Changing an antibody against a Flavihumibacter tRNA_anti-like protein

Target, tRNA_anti-like from an unclassified Flavihumibacter: MAIAIGAGYILYEYRKLPADLTERKADFSMSAKKLAEEFHLNEALAEQNYTGKILEVSGPVKEINSEEYLMILGDSSYPVMISCALKPGGEKLILNEGTKANVVIRGVCTGYLLDVQLNNGVIINKN

Starting antibody Fv, numbered sequentially along each chain: VH: DVKLVESGGGLVKLGGSLKLSCAASGFSFVLYIMSWVRQTPEKRLELVATISRHSGSSYHPDTMKGRFTISRDNAKNTLYLQMSSLKSEDTALYYCARILVGDSFVIDYWGQGTTLTVSS VL: DVVMTQTPLSLPVSLGDPASISCRSSQSVVHGNGNTYLHWYLQKPGQSPKLLIYKVSNRASGVPDKFSGSGSGTDFTLKISRVEAEDQGVYFCSQYRNKPFTFGGGTKLEIK

This is the structural model for those sequences.
């Protein structure tokens, strides 16, 4: 009972764990531009490499919306953008600096639909 | 209150062209991936096109490629579908759709639709 | 293209009875991230489709708990525990795992 419940329970608890990435070690670290370029070049390979992984990415903020807890990384040199759903509270650090700030974020890659999708994002460092 | 209102449908001759519009309100339009989905007279639903938040890229199924172009104007909160070389099988009710991405990858709001009828 | 096959096409039910709708995909709709991008929509008479269930079993906001979804891999089921008049309409399954995104042919639920 415990072993069978334990295996299913571990998978169940992983899906239910609070996704506070502030203290979690990233699986990969790279520039947001490199991440965008990899997905643009070969979507299937990039999904294989990064989906479900904790990524630490750095790049300029193109857009942020505090009401929807959403941040877009990129600029005109990017072939596609990085969309990051933020953990509430993290967006407050950006609002007073405008949309051109460089940030380092940590988030879980969930996939790609015309943009790279990250969720549970936290801001690790800005400027 | 999320609202998507399509317009521009009508009766068009075979081989003709038409541009559909979708006016969006009640949400931050620029932050959402958008699609057009059509419903045939047989009630089948088909994806027509999908466009990124900043119009940098778009996707069309092979059957729509070259004849339909999705675009958007984020300053006007408006989604467009330019259609050309219209065929009888393009007769359908065309919906504007908002896509929730990130964790879900799903259409979470649909407009009321606008009807295109292609006549011979 | 991933073909989504729904059964039955027409589902007459008595008021208060349970209902069950099947959806099969021609290939897996499970993503490498562990999510299964299989969704259900309800189109009530004269209305546009509305999201009912997303990712197999999650109810959309405002959807009562009489609706439940289940399944895995390629075989999925939508259940309605007690059918009421406002549940009438056409139910569609949909997959967003493989491009192009595709829909089932629909199941028309009617009170008989």
């Amino acid at each position: 009972m415990a072993i069978a419940i334990g295996a299913g329970y571990i998978l169940y608890e992983y899906r239910k764990l609070p996704a506070d990435l502030t203290e979690r070690k990233a699986d990969f670290s790279m520039s947001a531009k490199k991440l965008a370029e990899e997905f643009h070049l070969n979507e299937a390979l990039a999904e294989q490499n990064y989906t479900g992984k904790i990524l630490e990415v750095s790049g300029p903020v193109k857009e942020i919306n505090s009401e929807e807890y959403l941040m877009i990384l990129g600029d005109s040199s990017y072939p596609v953008m990085i969309s990051c759903a933020l953990k509430p509270g993290g967006e407050k650090l950006i609002l007073n600096e405008g949309t051109k700030a460089n940030v380092v974020i940590r988030g879980v890659c969930t996939g790609y639909l015309l943009d790279v999708q990250l969720n549970n994002g936290v801001i690790i460092n800005k400027n | 209150d999320v609202k998507l209102v399509e317009s521009g449908g009508g009766l068009v001759k075979l081989g003709g062209s038409l541009k559909l519009s979708c006016a969006a309100s009640g949400f931050s339009f620029v932050l959402y991936i958008m699609s057009w989905v059509r419903q045939t007279p047989e009630k089948r639903l088909e994806l027509v096109a999908t466009i990124s938040r900043h119009s940098g890229s778009s996707y069309h199924p092979d059957t729509m490629k070259g004849r339909f172009t999705i675009s958007r104007d984020n300053a006007k909160n408006t989604l467009y579908l330019q259609m050309s070389s219209l065929k009888s099988e393009d007769t359908a009710l065309y919906y504007c759709a908002r896509i929730l991405v990130g964790d879900s990858f799903v259409i979470d709001y649909w407009g009321q639709g606008t009807t295109l009828t292609v006549s011979s | 293209d991933v073909v989504m096959t729904q059964t039955p096409l027409s589902l007459p039910v008595s008021l208060g009875d349970p209902a069950s709708i099947s959806c099969r995909s021609s290939q897996s709709v499970v993503h490498g991230n562990g999510n299964t991008y299989l969704h259900w929509y309800l189109q009530k008479p004269g209305q546009s489709p509305k999201l009912l269930i997303y990712k197999v079993s999650n109810r959309a906001s405002g959807v009562p708990d009489k609706f439940s979804g289940s399944g895995s891999g390629t075989d999925f089921t939508l259940k309605i525990s007690r059918v009421e008049a406002e549940d009438q309409g056409v139910y569609f399954c949909s997959q967003y795992r493989n491009k192009p995104f595709t829909f089932g042919g629909g199941t028309k639920l009617e009170i008989k």

Every structure here, and every gain, loss or lack of effect, is estimated by computation rather than measured.

1. What does heavy S57I + V101A do to the starting design, the first baseline? Ser57 in CDR-H2 grazes target Leu114, and Val101 in CDR-H3 rests against target Gln117. Result: The predicted effect is positive, and both changes are kept. The antibody shifts, Ile57 meets target Val80, and Ala101 only brushes Gln117, which gains a hydrogen bond from the heavy Gly102 backbone. Either the new nonpolar contact or the room freed in CDR-H3 could be responsible.

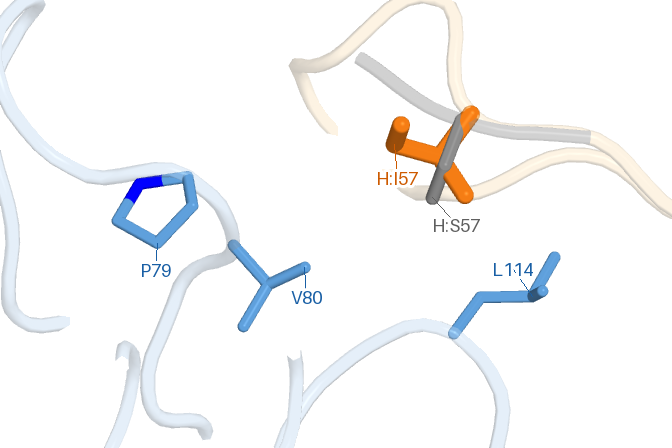
Heavy S57I near target Pro79, Val80 and Leu114, with the old side chain gray, the new one orange and target residues blue. Dashes in these pictures mark polar contacts in a single prediction; the text follows the consensus of the predictions, so the two can differ.

2. How does heavy D103A + F105Y fare? Both sit in CDR-H3, Asp103 against target Thr110 and Phe105 against target Leu113 and Gln117. Result: The predicted effect is strongly negative, so the baseline stays. Ala103 hardly reaches Thr110, while Tyr105 hydrogen-bonds to target Glu47 and the Tyr112 backbone. The antibody moves, and heavy Ser28 and Leu31 let go of target Asn65, with Leu31 also leaving Leu70. That disturbance of CDR-H1 probably outweighs the new bonds.

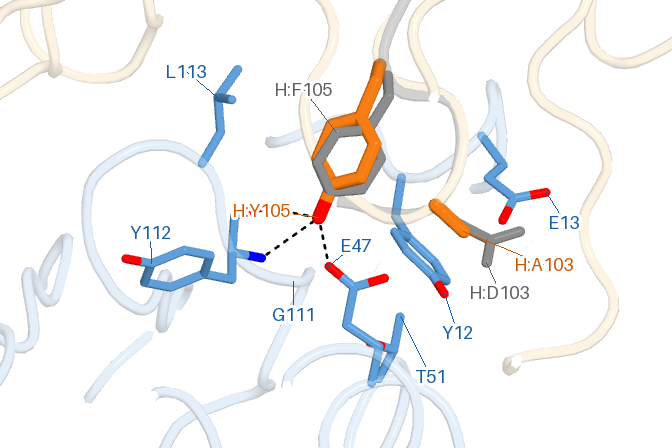
Heavy D103A + F105Y near target Glu47, Tyr112 and Leu113, with the old binder laid onto the new pose.

3. What about heavy G56L + F105Y? Gly56 in CDR-H2 has no lasting contact, and Phe105 lies against target Leu113 and Gln117. Result: This pair has a positive predicted effect and joins the baseline. Leu56 covers the target loop from Tyr78 to Met81, and Tyr105 hydrogen-bonds to the target Tyr112 backbone, although heavy Gly102 loses its backbone bonds. Covering a largely hydrophobic patch is the likeliest gain. Tyr105 is evidently acceptable, which casts suspicion on D103A, or that particular pairing, in trial 2.

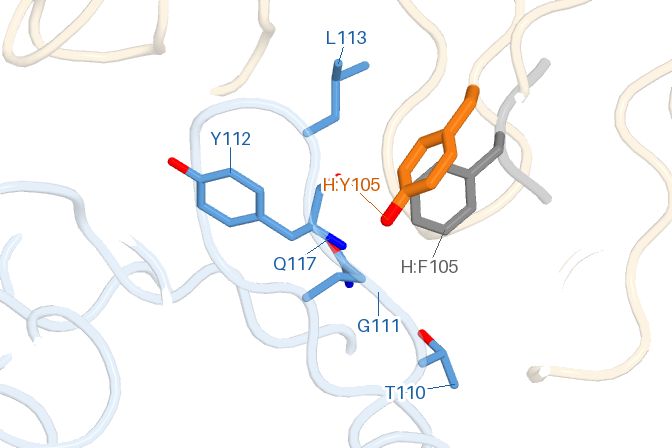
Heavy F105Y beside target Gly111, Tyr112, Leu113 and Gln117.

4. What follows from heavy R53P + I57K in CDR-H2? Arg53 touches target Ile72, hydrogen-bonds to Ser83 and forms a salt bridge with Asp115; Ile57 touches target Val80 and Leu114. Result: The predicted effect is positive, and both changes carry forward. Pro53 retains only the Ile72 contact. Lys57 still lies along Val80 and Leu114 and adds a hydrogen bond to target His40, while heavy Ser28 gains one to target Glu68. Proline may steady the loop and let CDR-H1 settle closer, enough to offset the lost salt bridge, but neither change is tried alone.

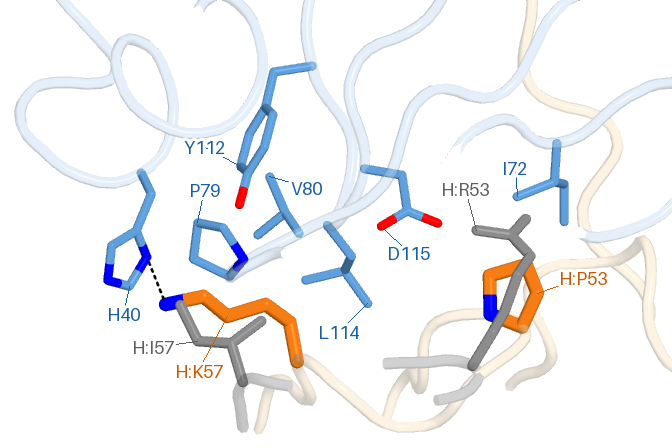
Heavy R53P + I57K among target His40, Ile72, Val80, Leu114 and Asp115.

5. How does the baseline respond to heavy Y32F + light Y54R? Heavy Tyr32 in CDR-H1 hydrogen-bonds to target Glu68 and touches Leu70; light Tyr54, in the framework, has no consistent contact. Result: The predicted effect is neutral, and neither is kept. Phe32 loses Glu68 but holds Leu70, and Arg54 remains unengaged. The hydroxyl at heavy 32 therefore seems dispensable.

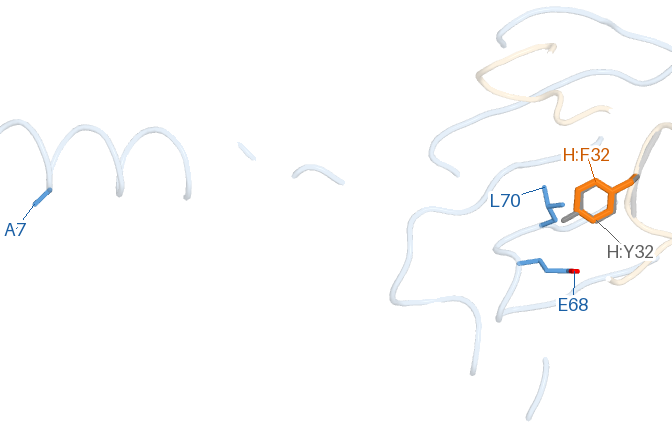
Heavy Y32F next to target Glu68 and Leu70.

6. What happens with heavy S28R + L31I in CDR-H1? Ser28 hydrogen-bonds to target Asn65 and Glu68, and Leu31 nestles among target Glu63, Ile64, Asn65, Leu70 and Ile72. Result: A large negative effect is predicted, and the pair is dropped. Arg28 makes a salt bridge with Glu63 but gives up serine's hydrogen bonds. Ile31 loses Ile64, and heavy Lys57 loses target His40. Arginine may be too long for those close polar contacts, or isoleucine's branching near the backbone may fit the strands poorly.

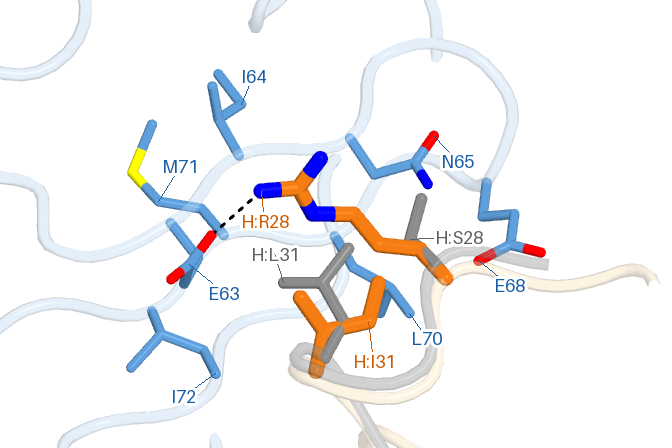
Heavy S28R + L31I facing target Glu63, Ile64, Asn65, Glu68 and Leu70.

7. Where does heavy I33L + light N58Q lead? Heavy Ile33 in CDR-H1 touches target Leu113, whereas light Asn58 in CDR-L2 has no regular partner. Result: The predicted effect is neutral, leaving the baseline as it is. Leu33 reaches both Leu113 and Leu114 of the target, and Gln58 finds no partner either. The two hydrophobic isomers appear to serve equally at heavy 33.

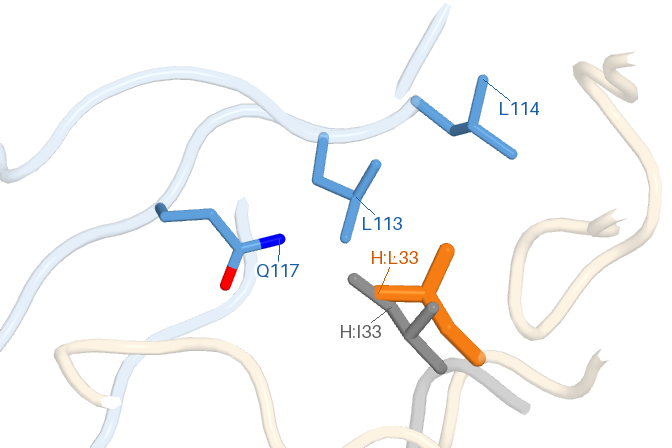
Heavy I33L beside target Leu113 and Leu114.

8. What comes of heavy L31F + I51V? Leu31 spans target Glu63 to Asn65, Leu70 and Ile72, while Ile51 in CDR-H2 just skims target Leu114. Result: With a neutral predicted effect, neither is adopted. Phe31 preserves all of leucine's contacts and adds target Met71; Val51 remains marginal. The strand surface seems to have room for a ring, though leucine may already cover what matters.

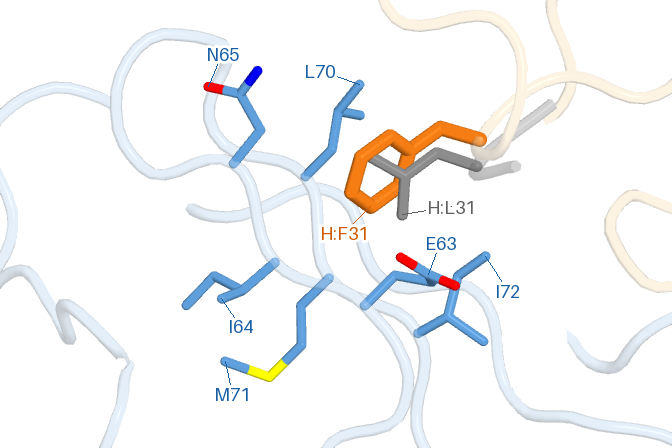
Heavy L31F over target Ile64, Asn65, Leu70, Met71 and Ile72.

9. How does heavy L31P + D103I turn out? Leu31 sits on those same target strands, and Asp103 now touches target Asn119. Result: The predicted effect is negative by a wide margin, and both are discarded. Pro31 keeps only target Asn65, while Ile103 touches target Leu17 and Asn119. The antibody shifts, breaking the bond from heavy Ser28 to target Glu68. Proline's short reach probably leaves the hydrophobic surface uncovered, although losing Asp103 could contribute, as in trial 2.

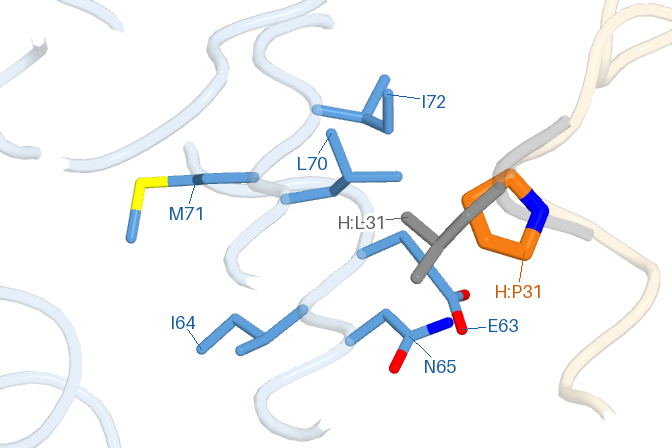
Heavy L31P near target Asn65, Leu70 and Ile72.

10. What if heavy K57S + Y105F restores two starting residues? Lys57 bonds to target His40 and touches Val80 and Leu114; Tyr105 bonds to the target Tyr112 backbone and touches Leu113 and Gln117. Result: The effect is predicted to be neutral, so Lys57 and Tyr105 stay. Ser57 hydrogen-bonds to the Leu114 backbone instead, and Phe105 retains the packing without the bond. Neither baseline residue looks essential, which indirectly suggests that Leu56 and Pro53 account for more of the earlier gains.

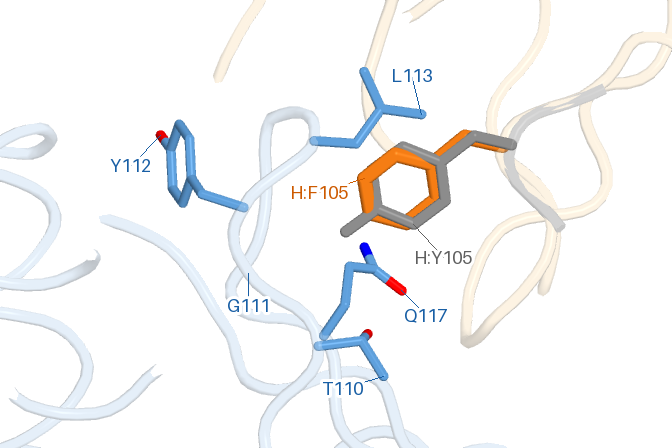
Heavy Y105F alongside target Tyr112, Leu113 and Gln117.

11. What does heavy Y105N + light S61Q bring? Heavy Tyr105 contacts target Tyr112, Leu113 and Gln117, and light Ser61 in CDR-L2 has no stable contact. Result: The predicted effect is neutral, and the baseline holds. Asn105 scarcely meets Leu113, Gln61 brushes target Tyr9 and Tyr14, and light Asn33 gains packing against target Thr110. The contacts do not explain why losing the ring costs so little.

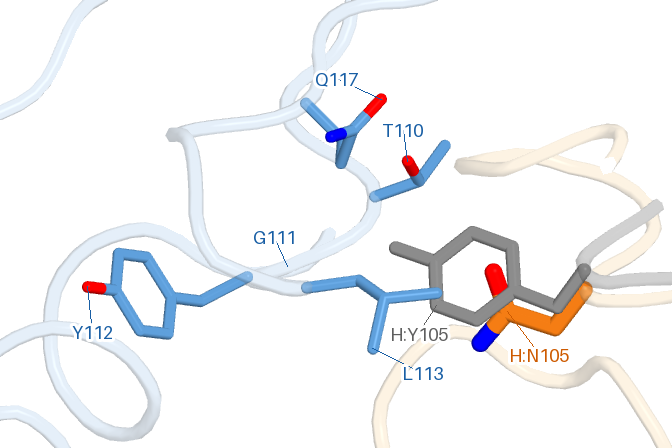
Heavy Y105N near target Thr110, Leu113 and Gln117.

12. How does light G32T + S61F compare? Gly32 in CDR-L1 grazes target Thr51, and Ser61 is unengaged. Result: A neutral effect is predicted, and neither change is retained. Thr32 hydrogen-bonds to Thr51, while Phe61 makes no lasting contact. A bond at the edge of the interface may do little more than replace one to water.

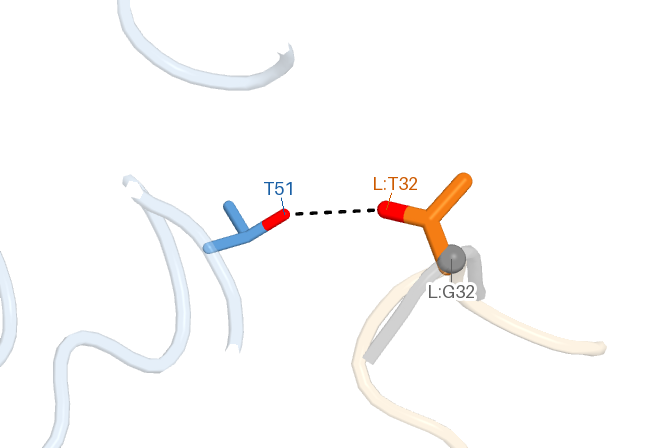
Light G32T beside target Thr51.

13. What is the effect of heavy I33L + L56K? Ile33 rests on target Leu113, and Leu56 on target Val80 and Met81. Result: The predicted effect is neutral, so the baseline continues. Leu33 again adds target Leu114. Lys56 lies along target Pro79 to Met81 and hydrogen-bonds to the Ser76 and Tyr78 backbones. Its long carbon chain probably stands in for leucine, suggesting that coverage matters more here than charge.

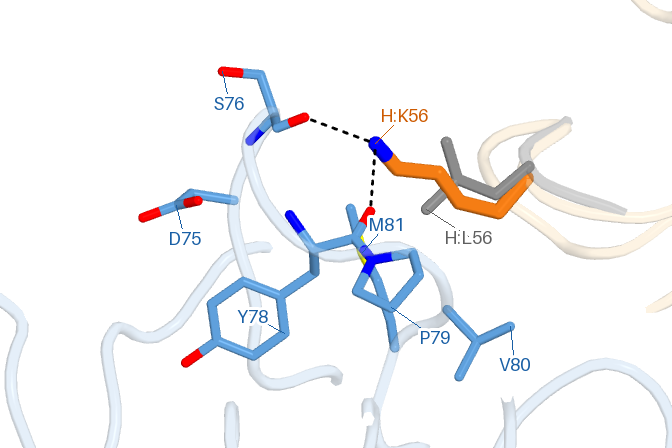
Heavy L56K at the target loop containing Ser76, Tyr78, Pro79, Val80 and Met81.

14. What does light N58Y + S61W do? Neither Asn58 nor Ser61 in CDR-L2 touches the target consistently. Result: The pair is neutral in predicted effect and is left out. Tyr58 finds no steady partner, and Trp61 only skims target Tyr9. This loop seems too distant for even large rings to engage.

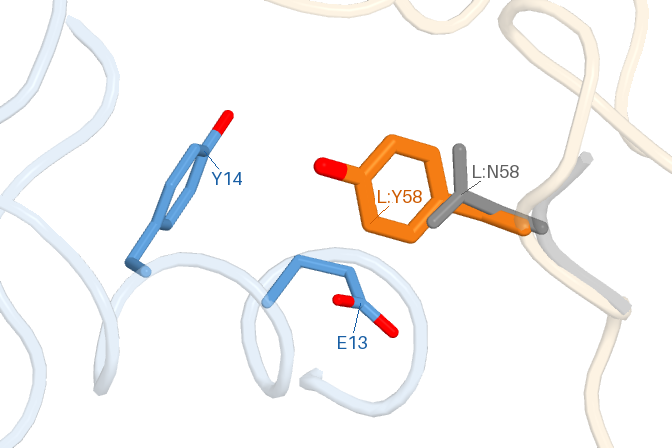
Light N58Y with target Glu13 and Tyr14.

The best design is the baseline from trial 4, predicted to be far better than the start, with a confidently modelled interface. It carries heavy R53P + G56L + S57K + V101A + F105Y.

Final sequence: VH: DVKLVESGGGLVKLGGSLKLSCAASGFSFVLYIMSWVRQTPEKRLELVATISPHSLKSYHPDTMKGRFTISRDNAKNTLYLQMSSLKSEDTALYYCARILAGDSYVIDYWGQGTTLTVSS VL: DVVMTQTPLSLPVSLGDPASISCRSSQSVVHGNGNTYLHWYLQKPGQSPKLLIYKVSNRASGVPDKFSGSGSGTDFTLKISRVEAEDQGVYFCSQYRNKPFTFGGGTKLEIK

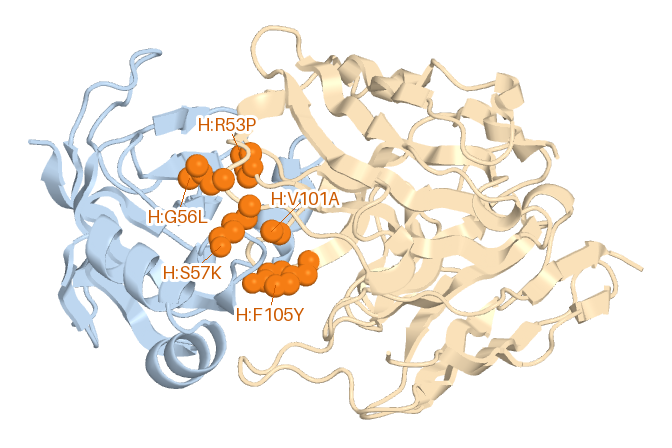
The final complex, with the target pale blue, the binder pale orange and side chains that differ from the start as orange spheres.

The predictions favor a binder that leads with its heavy chain and covers the target's hydrophobic patches. Heavy 31 suits leucine or phenylalanine over target Ile64, Leu70 and Ile72, with Ser28 nearby bonding to target Asn65 and Glu68, and an aromatic ring at heavy 32 on Leu70. Heavy 56 suits leucine or lysine against target Val80 and Met81, while Pro53 meets target Ile72 without needing a salt bridge. Isoleucine or leucine at heavy 33 covers target Leu113, helped by light Phe101. In CDR-H3, the favored arrangement has a small Ala101, Gly102 bonding through its backbone to target Thr110 and Gln117, and Asp103 retained.

Heavy 57 and 105 appear tolerant, and neither added bulk in CDR-L2 nor an extra peripheral hydrogen bond brings a predicted gain. The changes to avoid are arginine at heavy 28, isoleucine or proline at heavy 31, and nonpolar replacements for heavy Asp103, though each comes in a pair and its own share of the predicted loss is uncertain.